Minibinder substitutions against a bacterial macro domain-containing protein

The target was a macro domain-containing protein from bacteria.

Target sequence: MQVHVALAEIFKLQVDAIVNPANSLGIMGGGTGGAIRRHGGDVIQHEAMSRSPIAVGAAIVTGPGALPCAHIIHAPTMEEPGMRIGAENVRRAARAALIASDRLQFKVIAFPGMGTDLGDVPMDEAARAIVEEIRAHKRPFPETIYLVDTSQDMVEMFEDALRNAQQNL

Starting binder sequence: SLEYLKRFIQTEEELEEILKLDLDEQRKLFREIIKGMPPNQREYLQKKSANWTEEKYKIIFKMLFSALQ

The predicted pose of the binder on its target:
Amino acid sequence: MQVHVALAEIFKLQVDAIVNPANSLGIMGGGTGGAIRRHGGDVIQHEAMSRSPIAVGAAIVTGPGALPCAHIIHAPTMEEPGMRIGAENVRRAARAALIASDRLQFKVIAFPGMGTDLGDVPMDEAARAIVEEIRAHKRPFPETIYLVDTSQDMVEMFEDALRNAQQNL
Amino acid sequence: SLEYLKRFIQTEEELEEILKLDLDEQRKLFREIIKGMPPNQREYLQKKSANWTEEKYKIIFKMLFSALQ
Repeated sequence: MQVHVALAEIFKLQVDAIVNPANSLGIMGGGTGGAIRRHGGDVIQHEAMSRSPIAVGAAIVTGPGALPCAHIIHAPTMEEPGMRIGAENVRRAARAALIASDRLQFKVIAFPGMGTDLGDVPMDEAARAIVEEIRAHKRPFPETIYLVDTSQDMVEMFEDALRNAQQNL
Repeated sequence: SLEYLKRFIQTEEELEEILKLDLDEQRKLFREIIKGMPPNQREYLQKKSANWTEEKYKIIFKMLFSALQ
């Protein structure tokens, strides 16, 4: 599995799926979810909400609306919007997204920073949770993962987490 | 669909008035809002909202407003 880090807007990526750090209601009001809805259209939120409640630790897949990706994986980090969470919820959401990617044979996916805006998870803890789940994932799909964010600090935390994971192998 | 929420929160001025509500008024408003949701989502929110504080309701109303923008 190949892993790359980039400073980028996730909703612009032409990949098999992008991960939305959702809430269990499927409501896409702010943060990464809000940006995905505003750029891809309300149809994304409507489809996600029709499948709610979505448990933390589960994921659902919707169409991309107007976005250039092929699919959106909605993986909740919180049971309700505005909830403070721990890194374990980020880990559970990342694991759910990886499992969904393998089941649907997505070759290339992207993760954003997760839980860092509304969930108050420190960026280094979020990056470690995501990277550790990626390294623990032993299934054939996905084959390539992009870790992206618009925050340089978040990008640096992803890079640090990848370096540390390699040292501990 | 969230379009029905425009009956409750359509403008920033309406949101500002809603953010001034006390806890009892917030609970009453939220009960009316979730009537427009599918039964399984409504039941879920009834359970989750049982112990919400005033500050939690403010976060939820702001998020619902943002989801319409």

All structures and binding effects described here were predicted by computation, and none was measured in an experiment.

Round 1 changed the binder's serine 66 to alanine, in helix 5. Predicted engagement of the target stayed about the same. Both residues lay against the target's Gly29 and hydrogen bonded to its Arg37 through their backbone, so the serine hydroxyl appeared dispensable. The starting sequence remained the working design.

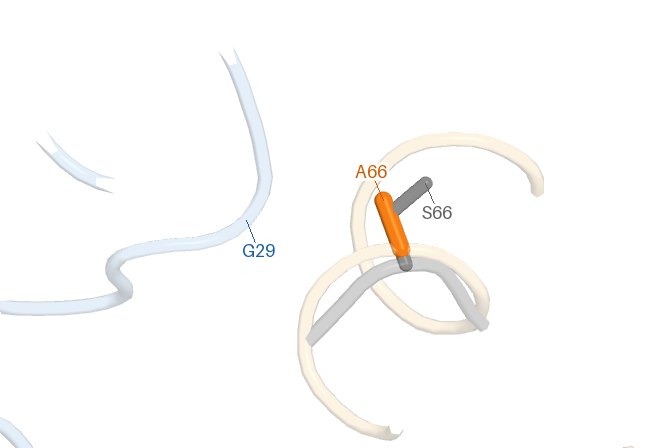
Serine 66 to alanine beside the target's Gly29, with the old side chain in gray, the new one in orange and target residues in blue. Here and below, any dashes link polar atoms that lie close in one sampled model; the description keeps to bonds found in a majority of the models.

Round 2 changed glutamine 41 to arginine and leucine 45 to methionine in helix 4, and alanine 67 to serine in helix 5. The variant was predicted to bind far worse and was dropped. Gln41 had hydrogen bonded to the target's Ser52, Leu45 had rested on its Leu25, and the Ala67 backbone had bonded to its Arg37. No reliable complex emerged to show which change mattered.

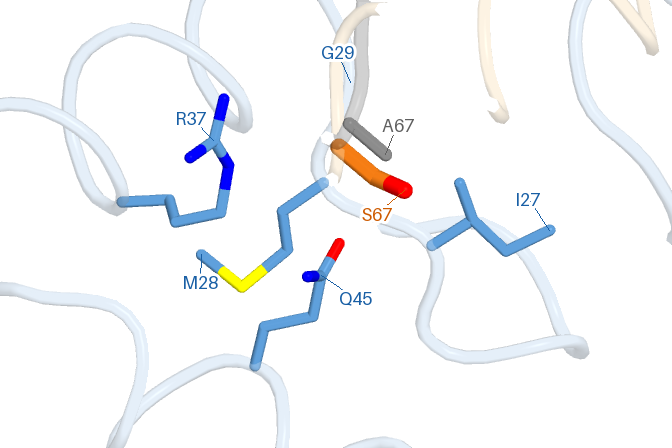
Alanine 67 to serine, with the target's Ile27, Met28, Gly29, Arg37 and Gln45.

Round 3 changed methionine 37 to leucine in a loop, and isoleucine 60 to methionine and serine 66 to alanine in helix 5. Predicted binding was judged better, and the variant became the working design. Leu37 grazed the target's Met49, where methionine had made no steady contact. Met60 covered the target's Pro81 as isoleucine had, and Ala66 kept the serine's contacts. Hydrogen bonds from the binder's Tyr44 and Lys56 to the target backbone were lost, so the contacts did not readily explain the gain. Since Ala66 alone had been neutral, the other substitutions were the likelier source.

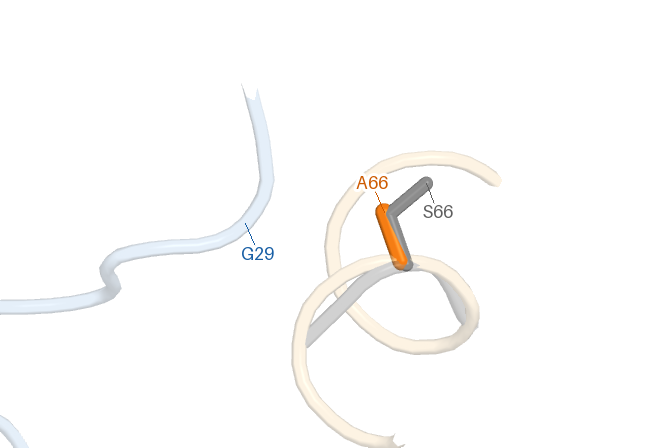
Serine 66 to alanine, next to the target's Gly29.

Round 4 changed leucine 2 to isoleucine in helix 1, glutamine 41 to tyrosine, and leucine 68 to tryptophan in helix 5. The predicted effect was a large reduction in binding, and the variant was discarded. In the working design, Leu2 touched the target's Met49, Gln41 now hydrogen bonded to that residue's backbone, and Leu68 brushed the target's Arg37. The new aromatic rings may have been hard to accommodate, but the variant's placement was too uncertain to tell.

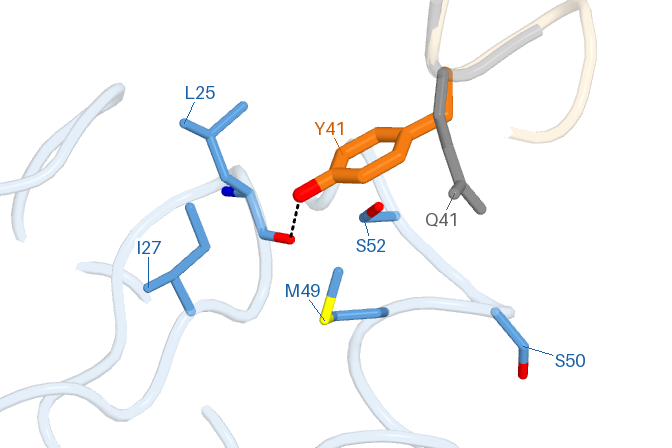
Glutamine 41 to tyrosine, with the target's Leu25, Ile27, Met49, Ser50 and Ser52.

Round 5 changed glutamine 41 to glutamate alone. Predicted engagement fell sharply, leaving no dependable binding arrangement, and glutamine was kept. Glutamate has nearly the same shape but carries a negative charge and lacks the amide that donates hydrogen bonds. It could not have replaced the bond to the backbone carbonyl of the target's Met49, which plausibly accounted for the loss.

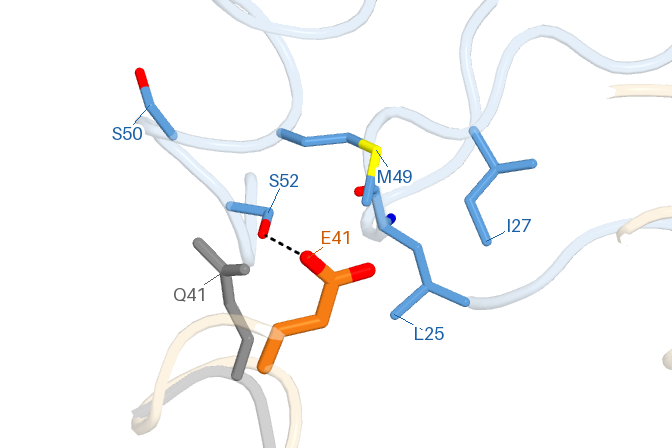
Glutamine 41 to glutamate, near the target's Leu25, Ile27, Met49, Ser50 and Ser52.

Round 6 changed glutamine 41 to tryptophan, alanine 66 to histidine and alanine 67 to threonine. This variant was expected to bind much more weakly and was not kept. The glutamine had bonded to the target's Met49 backbone, and both alanine backbones to its Arg37. The variant could not be placed reliably. Losing Gln41 was a reasonable suspect after round 5, although all three side chains had grown.

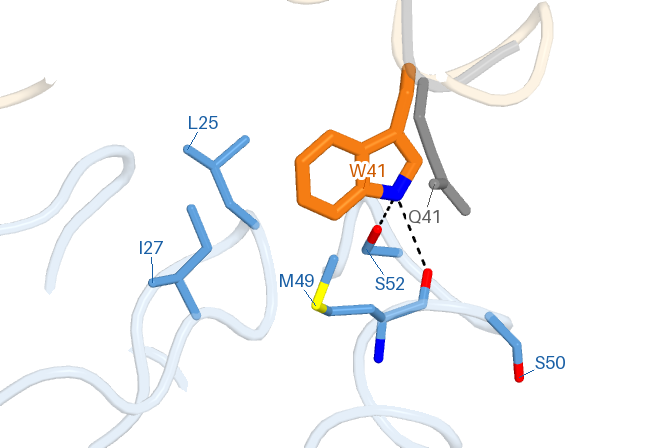
Glutamine 41 to tryptophan, shown with the target's Leu25, Ile27, Met49, Ser50 and Ser52.

Round 7 changed leucine 2 to phenylalanine and, in helix 4, tyrosine 44 to phenylalanine and lysine 48 to glutamate. Binding was computed to be far worse, with no trustworthy complex, and the working design stood. Leu2 had met the target's Met49, Tyr44 had lain across its Leu25 and Pro53, and Lys48 had formed a salt bridge with its Glu79. Turning that attraction into repulsion was a plausible cause, though it was not tested separately.

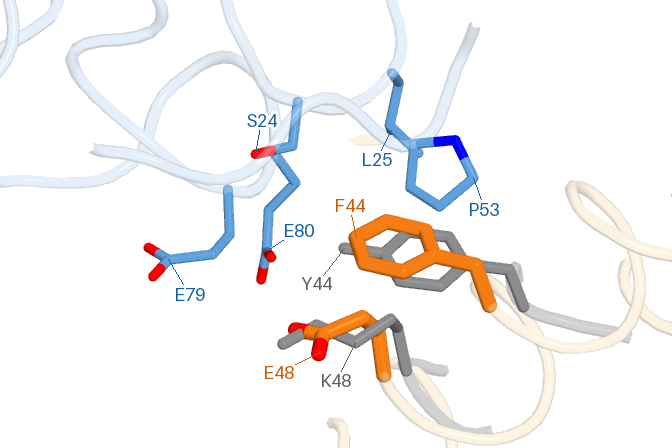
Tyrosine 44 to phenylalanine and lysine 48 to glutamate, with the target's Ser24, Leu25, Pro53, Glu79 and Glu80.

Round 8 changed leucine 2 to isoleucine, tryptophan 52 to arginine in a loop, and isoleucine 59 to threonine in helix 5. The modelled effect on binding was a steep reduction, and the set was rejected. Leu2 had contacted the target's Met49, Trp52 had rested against and hydrogen bonded to its Glu80, and Ile59 had skimmed its Pro81 and Gly82. Arginine might have seemed a natural partner for glutamate, but it lacks tryptophan's broad ring, and no credible complex was obtained.

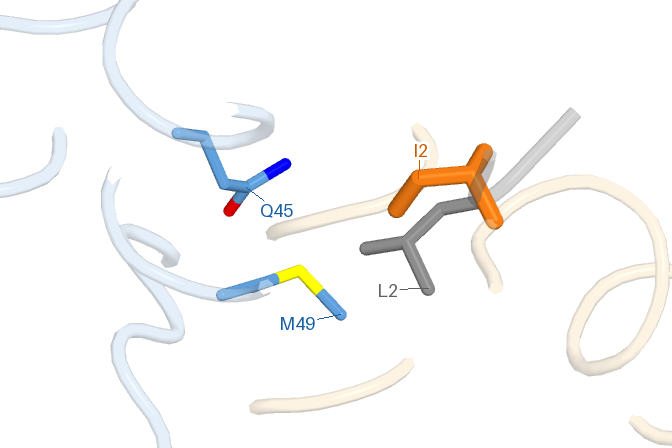
Leucine 2 to isoleucine, beside the target's Gln45 and Met49.

Round 9 changed serine 1 to asparagine, at the binder's amino terminus. Predicted engagement persisted essentially unchanged, so serine stayed. Asparagine made fuller contact with the target's His46, which serine had only brushed. Extra contact at a presumably mobile chain end seemed to count for little.

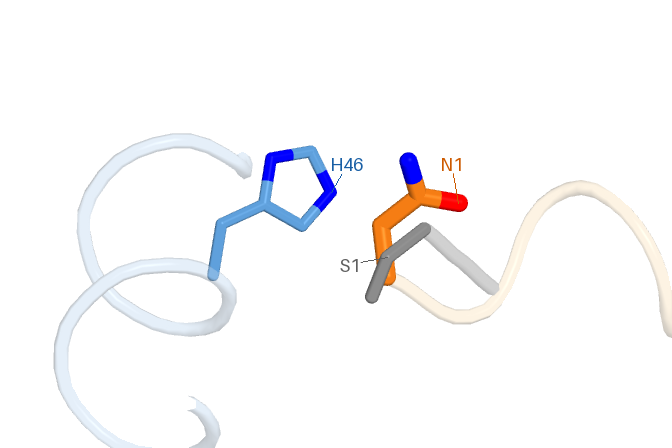
Serine 1 to asparagine, next to the target's His46.

Round 10 changed alanine 66 to leucine. The variant was predicted to bind about equally well and was not adopted. Leucine kept both the contact with the target's Gly29 and the backbone bond to its Arg37. As in round 1, the position appeared to contribute mainly through its backbone.

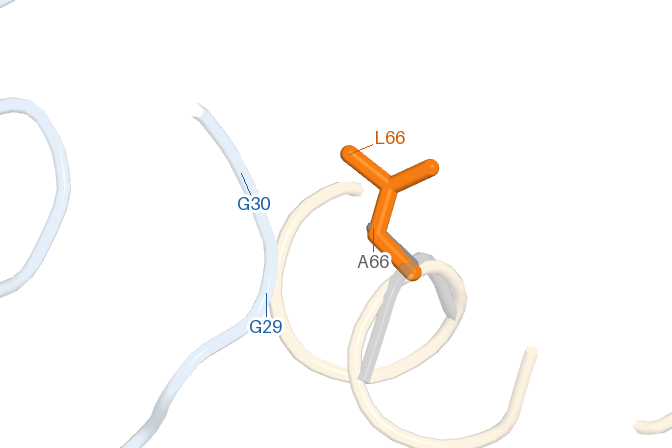
Alanine 66 to leucine, with the target's Gly29 and Gly30.

Round 11 changed tyrosine 44 to arginine, alanine 66 to glutamate and the terminal glutamine 69 to tryptophan. Predicted binding was judged far worse, and the variant was set aside. Tyr44 had covered the target's Leu25 and Pro53, Ala66 had met its Gly29 and Arg37, and Gln69 had just reached Arg37. A charged chain may have suited the nonpolar patch less well than a ring, but without a reliable structure the substitutions could not be disentangled.

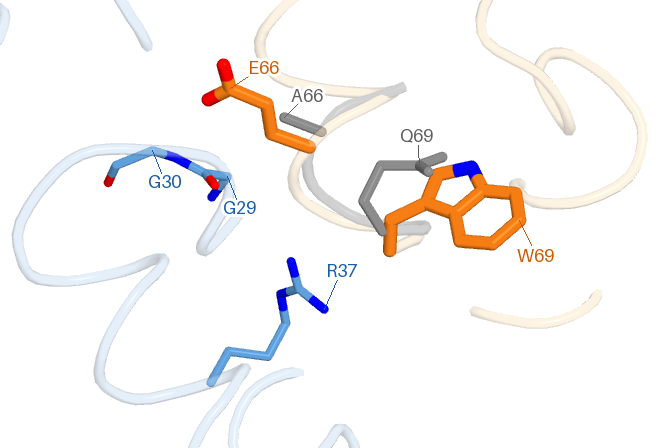
Alanine 66 to glutamate and glutamine 69 to tryptophan, near the target's Gly29, Gly30 and Arg37.

Round 12 changed leucine 45 to alanine. The predicted effect was a reduction in binding, so leucine was retained. Leucine had packed against the target's Leu25, whereas alanine made no steady contact. The binder's Gln41 gained a hydrogen bond to the target's Ser52 backbone, which apparently did not make up for the missing hydrophobic contact.

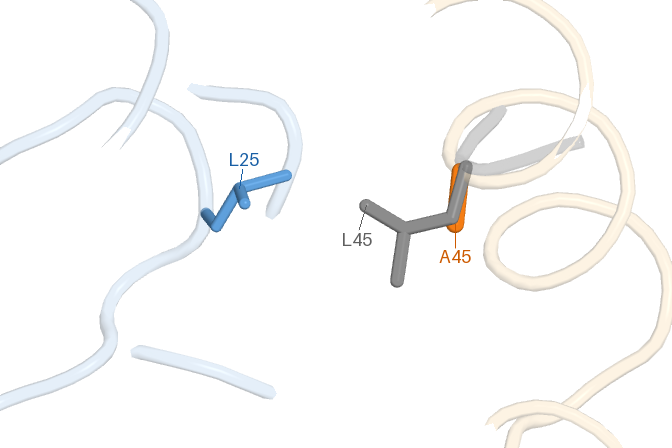
Leucine 45 to alanine, opposite the target's Leu25.

Round 13 changed methionine 63 to asparagine, in helix 5. Modelled engagement waned, and methionine stayed. It had spanned the target's Ile27, Gly29 and Pro81, while the shorter, polar asparagine reached only Pro81. Although the binder's Gln41 picked up contact with the target's Ser52, the result suggested that position 63 needed a long nonpolar side chain to bridge two target loops.

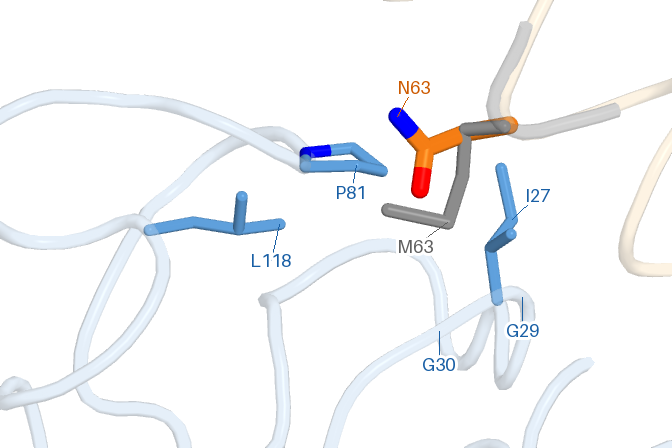
Methionine 63 to asparagine, with the target's Ile27, Gly29, Gly30, Pro81 and Leu118.

Round 14 changed leucine 45 to tyrosine and, in helix 5, lysine 56 to glycine and methionine 63 to arginine. The variant was expected to bind far worse and was abandoned without a reliable model of the complex. It altered both hydrophobic contacts probed in rounds 12 and 13 and removed the Lys56 salt bridge to the target's Glu80. Glycine also tends to destabilize helices, so any of the three could have contributed.

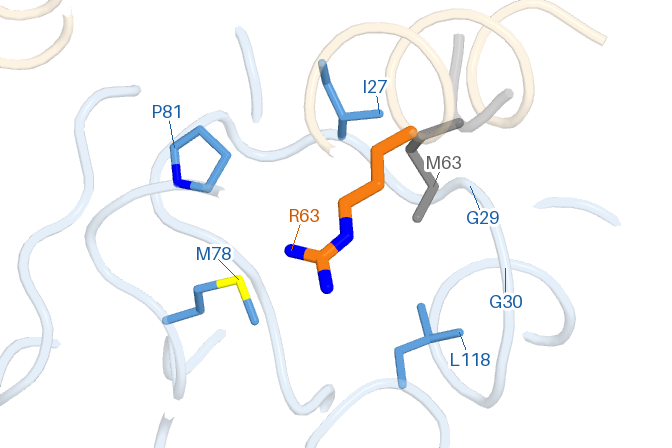
Methionine 63 to arginine, among the target's Ile27, Gly29, Gly30, Met78, Pro81 and Leu118.

Round 15 changed tyrosine 44 to histidine, leucine 45 to isoleucine and alanine 66 to valine. Binding was predicted to be much worse, and none of the three was carried forward. The original residues had contacted the target's Leu25, Pro53, Gly29 and Arg37, while the variant's position was uncertain. A smaller, more polar ring and two beta-branched residues, which helices accommodate less readily, may together have spoiled the fit.

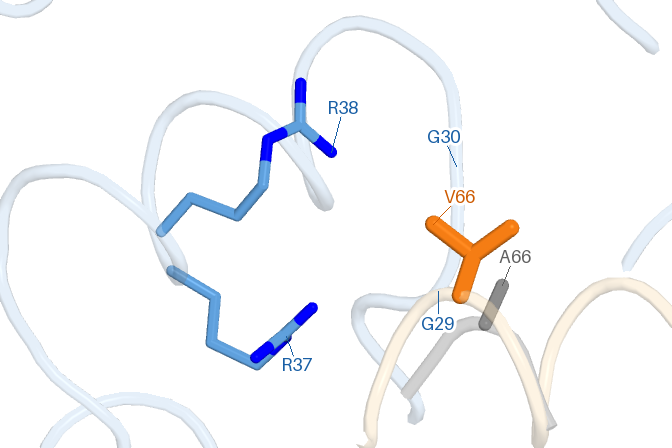
Alanine 66 to valine, with the target's Gly29, Gly30, Arg37 and Arg38.

Round 16 changed leucine 2 to phenylalanine, leucine 45 to glutamine and tryptophan 52 to tyrosine. The computed effect was a large loss of binding, leaving the working design as it was. These positions had contacted the target's Met49, Leu25 and Glu80, respectively. Polar glutamine facing Leu25 was a suspect in light of round 12, but no dependable complex was available to confirm it.

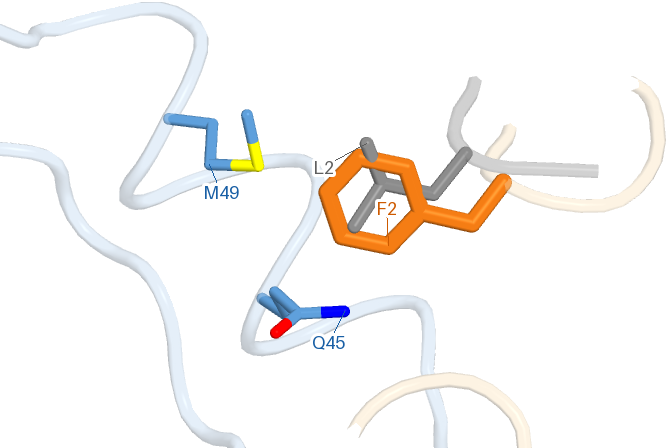
Leucine 2 to phenylalanine, near the target's Gln45 and Met49.

Round 17 changed lysine 56 to arginine. Predicted engagement intensified, and this variant became the working design. Arginine kept the salt bridge to the target's Glu80 and restored the hydrogen bond to its Pro81 backbone that had been lost in round 3. The binder's Ile59 also settled against the target's Gly82. With several hydrogen bond donors, the guanidinium group seemed better able than lysine's amine to serve two partners at once.

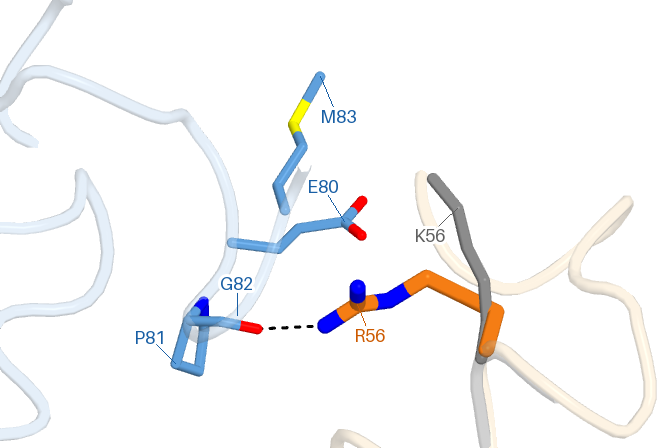
Lysine 56 to arginine, with the target's Glu80, Pro81, Gly82 and Met83.

Round 18 changed leucine 2 to isoleucine, lysine 48 to arginine and isoleucine 59 to threonine. The variant was predicted to bind better, and all three entered the working design. Ile2 and Thr59 kept the contacts with the target's Met49 and Gly82. Arg48 lay against the target's Glu79 and formed salt bridges with both Glu79 and Glu80, where lysine had paired only with Glu79. The binder's Ala67 backbone also gained a bond to the target's Gln45. The wider charge pairing was an attractive explanation, though it was not isolated. Ile2 and Thr59 had also appeared in round 8, so their acceptance here pointed to the replacement of Trp52 as that round's likely problem.

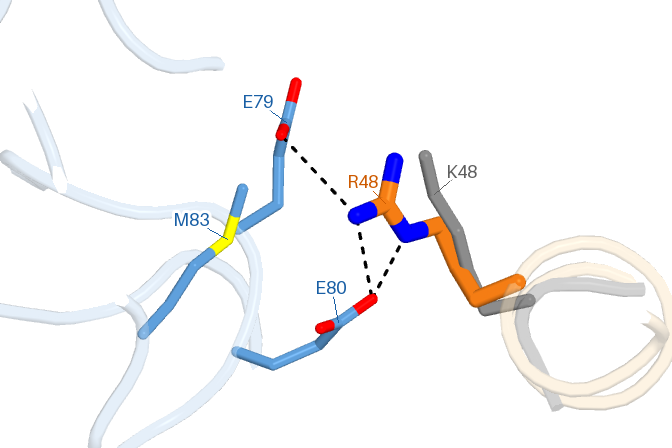
Lysine 48 to arginine, beside the target's Glu79, Glu80 and Met83.

Round 19 changed glutamine 41 to valine. Predicted binding was judged worse, and glutamine was kept. It had been hydrogen bonding to the target's Met49 backbone and to both the backbone and side chain of Ser52. Valine offered only nonpolar contact with the target's Leu25. The binder's Pro38 and Tyr44 gained contacts with the target's Met49 and Glu80, respectively, but Tyr44 lost its contact with Pro53, and the binder's Arg48 no longer packed against Glu79. Hydrophobic contact seemed a poor replacement for the amide's bonds.

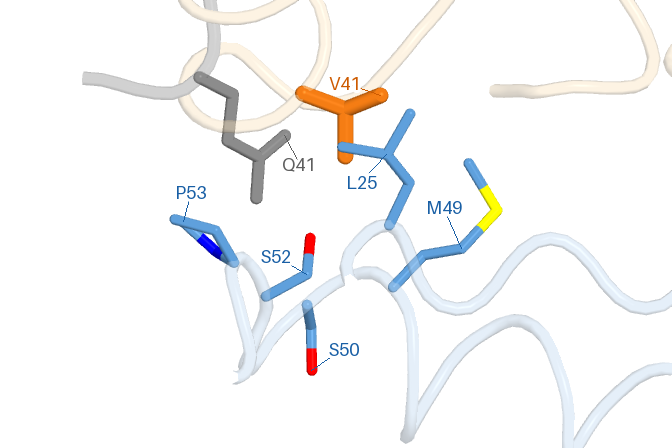
Glutamine 41 to valine, with the target's Leu25, Met49, Ser50, Ser52 and Pro53.

The best design overall came from round 18 and was predicted to bind far better than the starting sequence, with a confidently modelled interface. It carried Ile2, Leu37, Arg48, Arg56, Thr59, Met60 and Ala66.

Final binder sequence: SIEYLKRFIQTEEELEEILKLDLDEQRKLFREIIKGLPPNQREYLQKRSANWTEERYKTMFKMLFAALQ

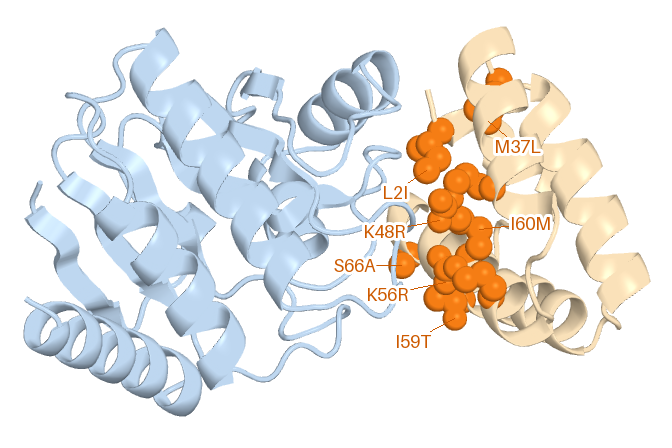
The final complex, with the target in pale blue, the binder in pale orange and the side chains that differ from the start as orange spheres.

Taken together, the predictions favored an interface carried mainly by binder helices 4 and 5. They called for glutamine at position 41, bonding to the target's Met49 and Ser52, and every variant that replaced it fared worse. Nonpolar packing was favored from the binder's Leu45 onto the target's Leu25, and from its Met63 onto the target's Pro81 and, in the final model, Leu118. The binder's Tyr44, Met60 and Leu64 added cover over the target's Leu25, Pro53, Pro81 and Ile27, though none was tested alone. Opposite the target's Glu79 and Glu80, the predictions preferred arginine at binder positions 48 and 56, with firmer evidence for 56 and with Trp52 retained alongside.

Binder positions 66 and 67 held the target's Arg37 through their backbones, and serine, alanine and leucine all served at 66. The binder's Glu3 remained close to the like-charged Asp42 of the target, a possible repulsion that went untested. The predictions argued against losing the amide at binder position 41, shortening the nonpolar side chains at 45 and 63, and, more tentatively, replacing Tyr44 or Trp52 or placing a negative charge opposite the target's two glutamates.